A glutamate stood out on the SecB strand bound by this design, the only charged residue in a largely hydrophobic stretch. The target, SecB, is a protein-export chaperone from Pseudomonadota, and the design was a 69-residue minibinder. All structures and changes in binding described here were model predictions, not observations.

Target sequence: MSTTPPVDQPNQDLNQALNTLLATPLQVQAQYIKDLSFENPRVLEVLGKGLTTPPQLAVNIEVQAQGIGENHYEVILNTSVKAGGVENADQKKEDKDAGAAEGLFFLIELSYGGVFSLPKLPPEVLKPFLLIECPRLLFPFVRGIISDITKDSGLPPVLLAPVNFLELYEKGAQASKEAETPSKS

Starting binder: QPGYYGYQRFRITFWPRDEDGNLYRVRVSQRILERDGLRRITFRVFIYDENGRLVFYEEEVEEYRFRRQ

Structure prediction before any mutation:
């Protein structure tokens, strides 16, 4: 006899949203480089001397998502890759301090975007799609572009590490719930 | 990253509302630092109220060996 495992499913809205998505799945309408800059000011020095010690690398990736009309959304991965000129691995300030070029081997700034259509969804389902699934679909292209550009930097190519988008979103969502219901003693 | 030293940080931001409808800005980051066969993953959560004031902060650190499996 087959046995049915115990079922403890308190969120039927999630199951309904999943069924909606299976009937009308996420579609990628367009993908594009929205902005790209590459500065490689010490390439002749690098080619002449080669590398004796590894340069420091700082990679920063951020997701932006916005509605652009009737169930259409633009999701952008903003990526910066800086080789050299990184004073400390644990820089305390926010990422907007990346203006210094002294000691820099190269800097890439890439805004890679996509336009996605989704069915009508409750906000609690829509937000994870925009912050998990859409970035997950775009990330391989960002990884490819960064790799291709850095192959021509004179330095070793950069292959971005995988990102667990689900884990990142879940940590933020859980923290939001904890902040809403303070239970401080 | 062969031939490099340093980190990769990934960050998301979103704006939930609490039960009273107040809007917050949640920023979550994952930073991967790899050095000497050790991988350190740091998660940070920042939550700001509507006035830009930090009202919640959390950090988690995980460490793994990635060359000595």
């Amino acid at each position: 006899m087959s046995t049915t495992p115990p079922v403890d499913q308190p969120n039927q809205d999630l199951n309904q949203a999943l069924n909606t998505l299976l009937a009308t799945p996420l579609q990628v309408q367009a993908q594009y480089i929205k902005d790209l800059s590459f500065e490689n000011p010490r390439v002749l020095e690098v080619l002449g001397k080669g590398l004796t010690t590894p340069p420091q690398l700082a990679v920063n990736i951020e997701v932006q998502a916005q509605g652009i009309g009737e169930n259409h959304y633009e999701v952008i991965l903003n990526t910066s890759v800086k080789a050299g000129g990184v004073e400390n691995a644990d820089q305390k300030k926010e990422d907007k301090d990346a203006g210094a070029a002294e000691g820099l081997f190269f800097l890439i700034e890439l805004s890679y975007g996509g336009v996605f259509s989704l069915p009508k969804l409750p906000p609690e389902v829509l937000k994870p799609f925009l912050l998990i699934e859409c970035p997950r679909l775009l990330f391989p292209f960002v990884r490819g572009i960064i790799s291709d550009i850095t192959k021509d930097s004179g330095l070793p190519p950069v292959l971005l590490a995988p990102v667990n988008f689900l884990e990142l979103y879940e940590k933020g969502a859980q923290a939001s719930k904890e902040a809403e219901t303070p239970s401080k003693s | 990253q062969p031939g490099y030293y340093g980190y990769q940080r990934f960050r998301i931001t979103f704006w939930p509302r609490d039960e009273d409808g107040n809007l917050y800005r949640v920023r979550v980051s994952q930073r991967i630092l790899e050095r000497d066969g050790l991988r350190r993953i740091t998660f940070r959560v920042f939550i700001y109220d509507e006035n830009g004031r930090l009202v919640f902060y959390e950090e988690e650190v995980e460490e793994y060996r990635f060359r000595r499996q």

The binder's first strand paired with target residues L57 to V63, bringing binder R11 against that glutamate, target E62. Its N-terminal loop lay near target P55 and P156, and its other strands covered the target helix running from E167 to E180.

Round 1 combined Y4F and R17Q in the binder's loops. Y4 had packed against target P55, L57, P156 and V158 and hydrogen-bonded to the P156 backbone, whereas R17 only grazed target E180. Predicted affinity fell. F4 retained only L57, and Q17 remained marginal. Loss of the tyrosine hydroxyl was a plausible cause, although this pair did not isolate it.

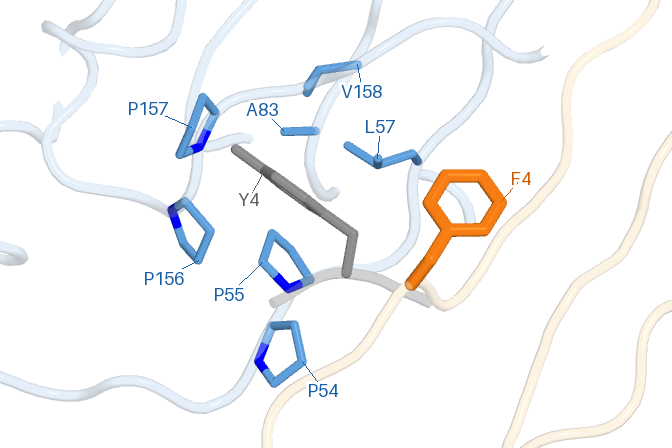
Y4F near target P55, L57, P156 and V158, with the old side chain gray, the new one orange and target residues blue. Dashes in these pictures mark polar contacts in a single prediction; the text follows the consensus of the predictions, so the two can differ.

Round 2 tested V26T on the second strand, where the valine rested on target G172. Predicted affinity fell sharply, and no reliable pose emerged. A glycine leaves the helix surface open to close packing, which probably suited a methyl group better than a hydroxyl.

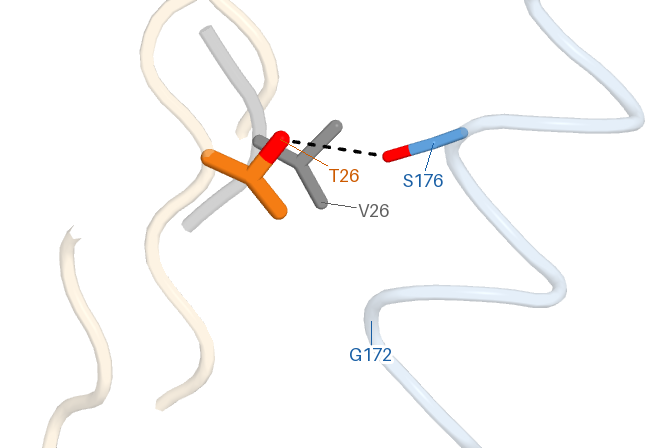
V26T with target G172 and S176.

In round 3, Q30M replaced a second-strand glutamine that lightly brushed target V163, N164 and L168. Predicted affinity rose, and the variant became the current lead. M30 packed against V163, suggesting that a flexible nonpolar side chain fitted this hydrophobic spot better than an amide.

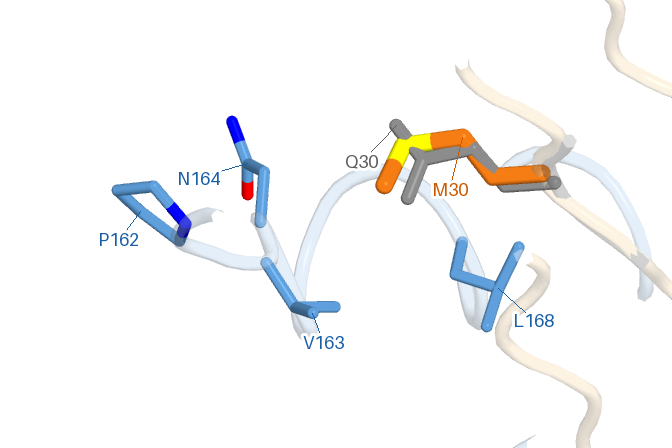
Q30M with target P162, V163, N164 and L168.

Round 4 introduced R11N. The arginine had formed a salt bridge with target E62 and backbone hydrogen bonds with I61 and V63. A large fall in predicted affinity followed. The pose shifted, and N11 paired with V59 and I61 instead. The salt bridge, which a short neutral side chain could not make, may have helped hold the strands in register.

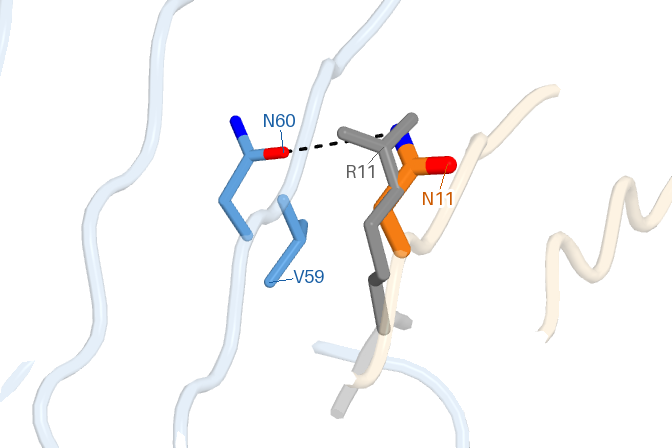
R11N near target V59 and N60, with the old binder laid onto the new pose.

Round 5 paired G3S with Y5E in the N-terminal loop. G3 had skimmed target P54, P55 and P156, while Y5 packed against P54, P55 and Q56 and made backbone hydrogen bonds with P55 and L57. Predicted affinity was essentially unchanged, and neither replacement was kept. E5 retained only the L57 bond, and S3 grazed P54. New packing by binder Y4 and P16 may have offset the losses.

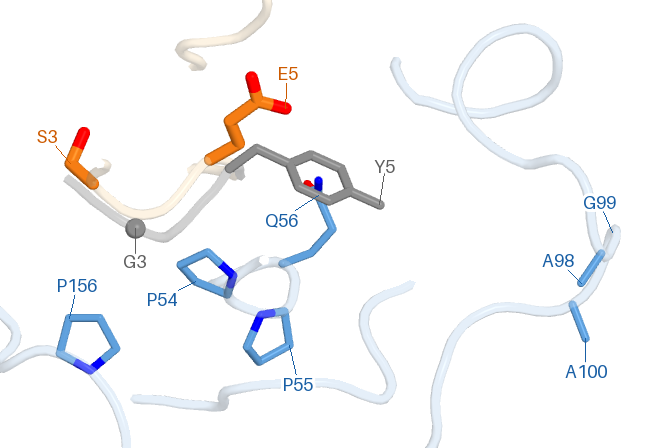
Y5E and G3S with target P54, P55, Q56 and P156.

Round 6 made the replacement F10N on the first strand, where the ring sat among target I61, V63, L77, V163, F165 and L168. Predicted affinity dropped steeply, leaving no dependable pose. With the neighbouring residues unchanged, a small polar amide apparently could not make up for the lost hydrophobic packing.

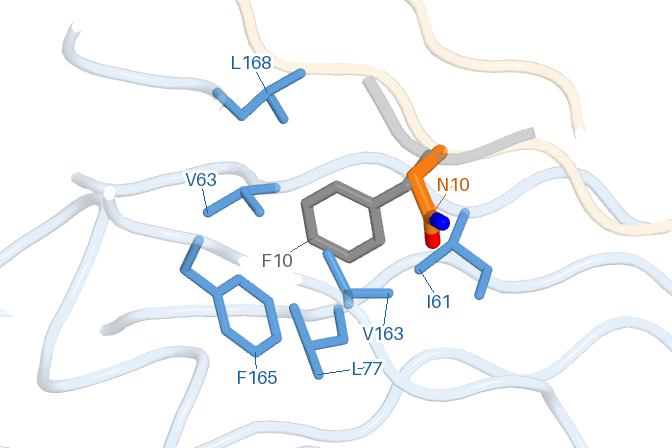
F10N laid onto the earlier design's pose, among target I61, V63, L77, V163, F165 and L168.

Round 7 combined R11N with F56V, changing both the partner of target E62 and a fourth-strand ring that lay on target A175 and A179. Predicted affinity fell far below that of the current lead. V56 still reached both alanines, but the pose shifted and N11 again paired with V59 and I61. R11N probably sufficed to explain the fall, given round 4.

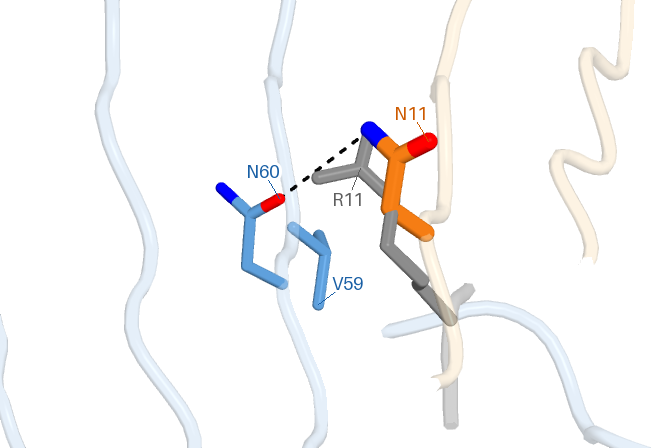
R11N beside target V59 and N60, with the old binder superposed on the new pose.

Round 8 brought two loop replacements, P2N and D18N. P2 had only slight contact with target P156, and D18 lay against target E180. The fall in predicted affinity was large, and the complex could not be modelled with confidence. Those sparse contacts did not explain it, and neither replacement was tested alone.

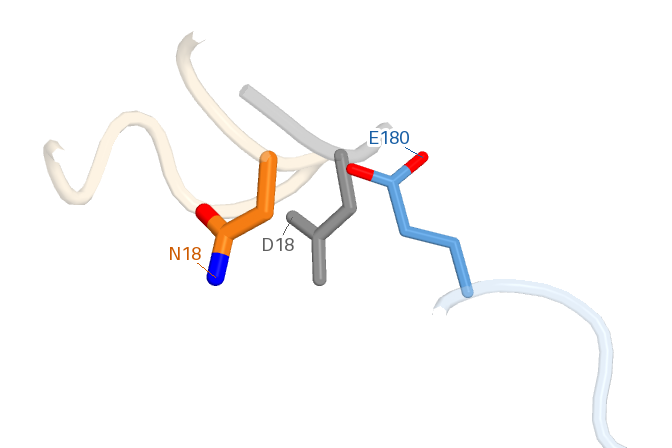
D18N with target E180.

In round 9, Y7F removed the hydroxyl from a first-strand residue that packed on target A58 and paired with the backbone of L57 and V59. Predicted affinity fell substantially. F7 preserved all of these interactions, and although binder Q1 lost contact with target L57 and L159, the contacts offered no clear explanation.

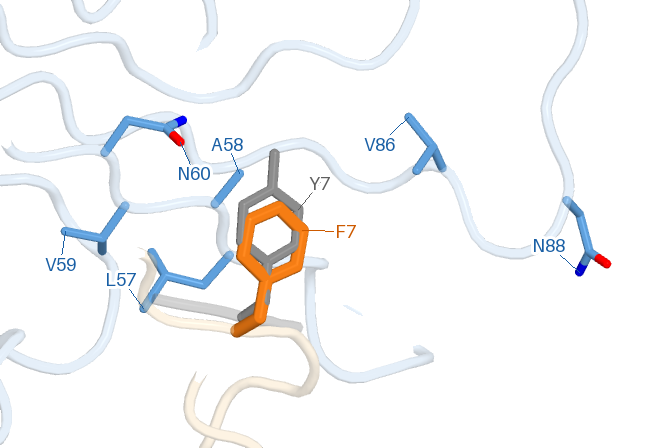
Y7F with target L57, A58, V59, N60, V86 and N88.

Round 10 examined Y4F alone, at the tyrosine lodged among target P55, L57, P156 and V158. Predicted affinity fell sharply. As in round 1, F4 touched only L57 and lacked the hydrogen bond to the P156 backbone. The hydroxyl therefore appeared to fix the ring between the two target loops.

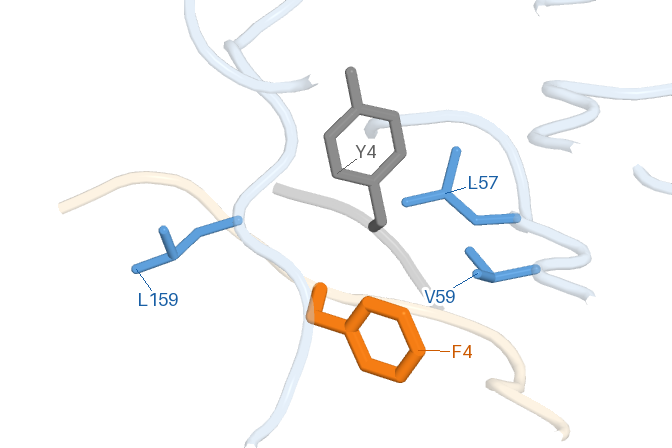
Y4F near target L57, V59 and L159, with the old binder laid onto the new pose.

Round 11 tested F43Y on the third strand, where the ring contacted target E167, L168 and K171. Predicted affinity held about level, and F43 was retained. Y43 gained a hydrogen bond to E167 but lost the packing on L168, which may have been an even exchange.

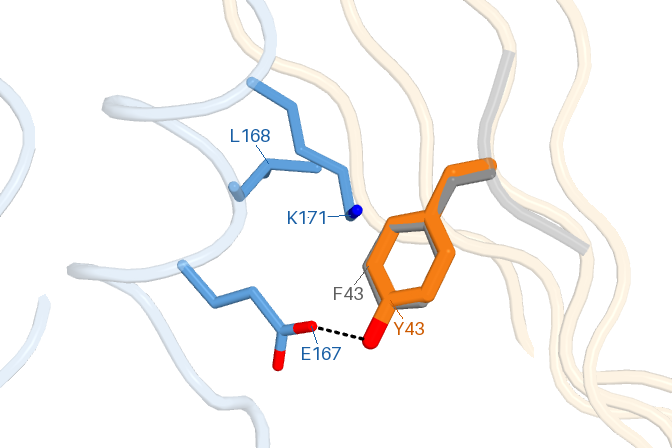
F43Y with target E167, L168 and K171.

Round 12 combined R9E and F10N. R9 had hydrogen-bonded to target N60 and paired with the backbone of V59 and I61, while F10 occupied the hydrophobic patch around I61, V63 and F165. Predicted affinity rose, and both replacements entered the current lead. E9 kept the backbone pairing, and N10 packed only on V163, which binder M30 no longer did. Binder R11 took over the bond to N60, and F56 gained target E178. Since F10N alone had been damaging, its effect evidently depended on position 9. Removing a positive charge near R11 may have helped, but the contacts did not fully explain the gain.

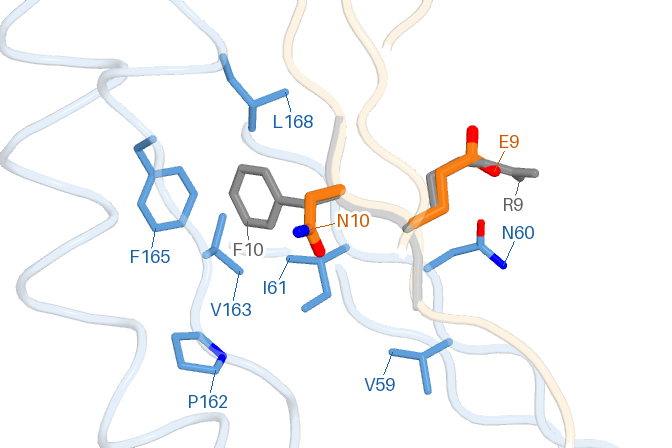
F10N and R9E with target V59, N60, I61, V163, F165 and L168.

Round 13 applied F56V alone, to a ring that now covered target A175, E178 and A179. The result was a fall in predicted affinity. V56 merely grazed A179, probably because valine was too short to span this part of the helix.

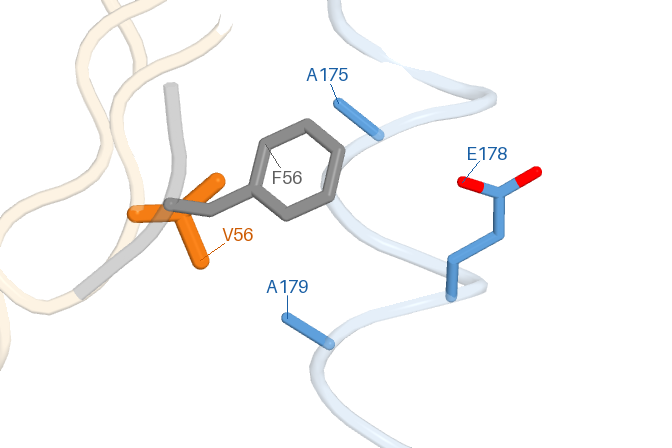
F56V with target A175, E178 and A179.

In round 14, Y5E replaced a tyrosine that packed on target Q56 and made backbone bonds with P55 and L57. Predicted affinity rose, and this variant became the current lead. E5 kept only the L57 bond, while binder R35 gained a hydrogen bond to target N88. The benefit may thus have been indirect and dependent on context, since Y5E had brought no gain alongside G3S in an earlier lead.

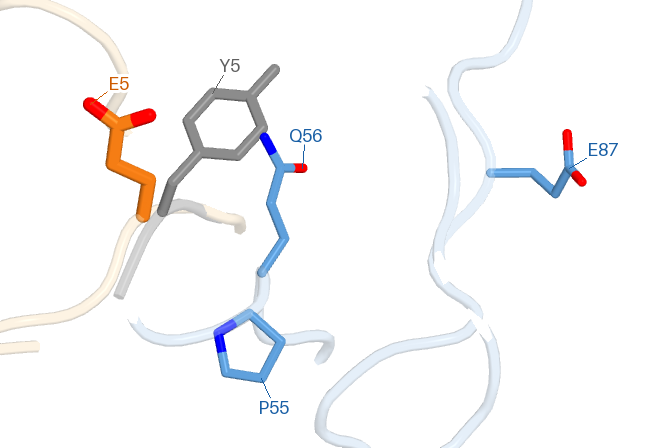
Y5E with target P55, Q56 and E87.

Round 15 tested V45I on the third strand, facing target K171 and A175. Predicted affinity scarcely moved, so the valine stayed. I45 touched the same residues, and its extra carbon apparently added little.

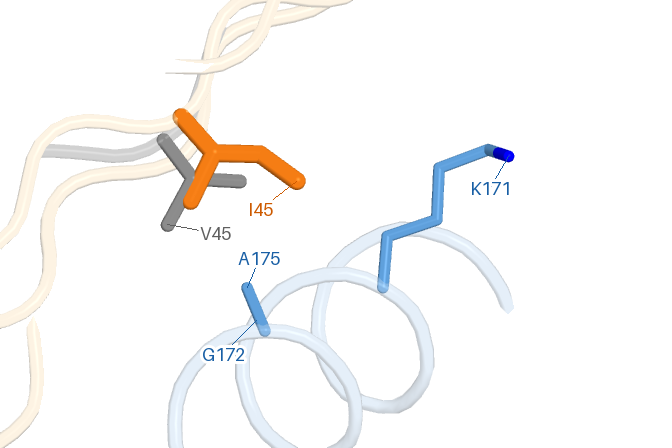
V45I with target K171, G172 and A175.

Round 16 combined E9R and V45I. E9 had paired with the backbone of target V59 and I61, and V45 had packed on K171 and A175. Predicted affinity fell steeply, and neither replacement was carried forward. R9 regained its bond to N60, but binder R11 lost its salt bridge with target E62, and I45 only brushed A175. Because V45I alone had been neutral, the likelier cause was the return of R9 beside N10, the combination also present in round 6.

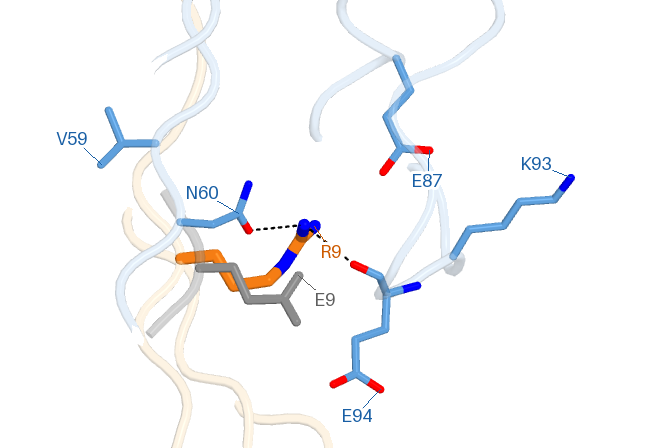
E9R with target V59, N60, E87, K93 and E94.

The best design overall came from round 14 and carried Y5E, R9E, F10N and Q30M. Its predicted affinity was far above that of the starting binder, and its interface was modelled with confidence.

Final binder: QPGYEGYQENRITFWPRDEDGNLYRVRVSMRILERDGLRRITFRVFIYDENGRLVFYEEEVEEYRFRRQ

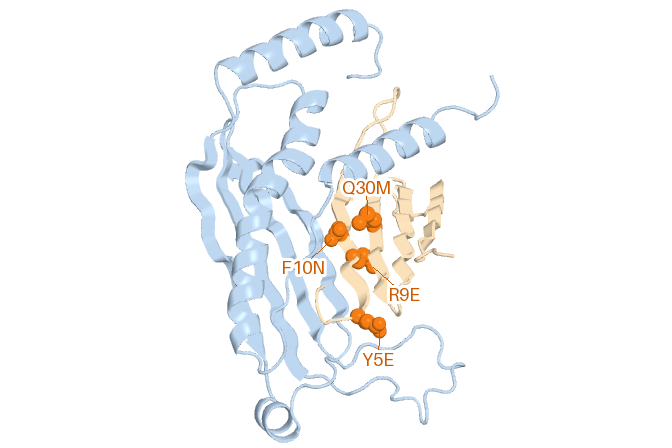
The final complex, with the target pale blue, the binder pale orange and side chains that differ from the start as orange spheres.

The predictions favored a binder strand paired with target L57 to V63, with arginine at binder position 11 facing target E62 and tyrosine at position 4 reaching the target P156 backbone. Against the target helix, they favored nonpolar V26 over G172, a large ring at position 56 over A175 to A179, and either phenylalanine or tyrosine at position 43. Binder I12 and F14 added hydrophobic packing around target Y169 but were never varied. Glutamate at position 5 and methionine at 30 each helped in the lead where they were adopted, and asparagine at 10 was favored only with glutamate at 9. The changes to avoid were removing the hydroxyl of Y4 or Y7, placing a polar group at 26, shortening R11 or F56, combining P2N with D18N, and leaving R9 beside N10.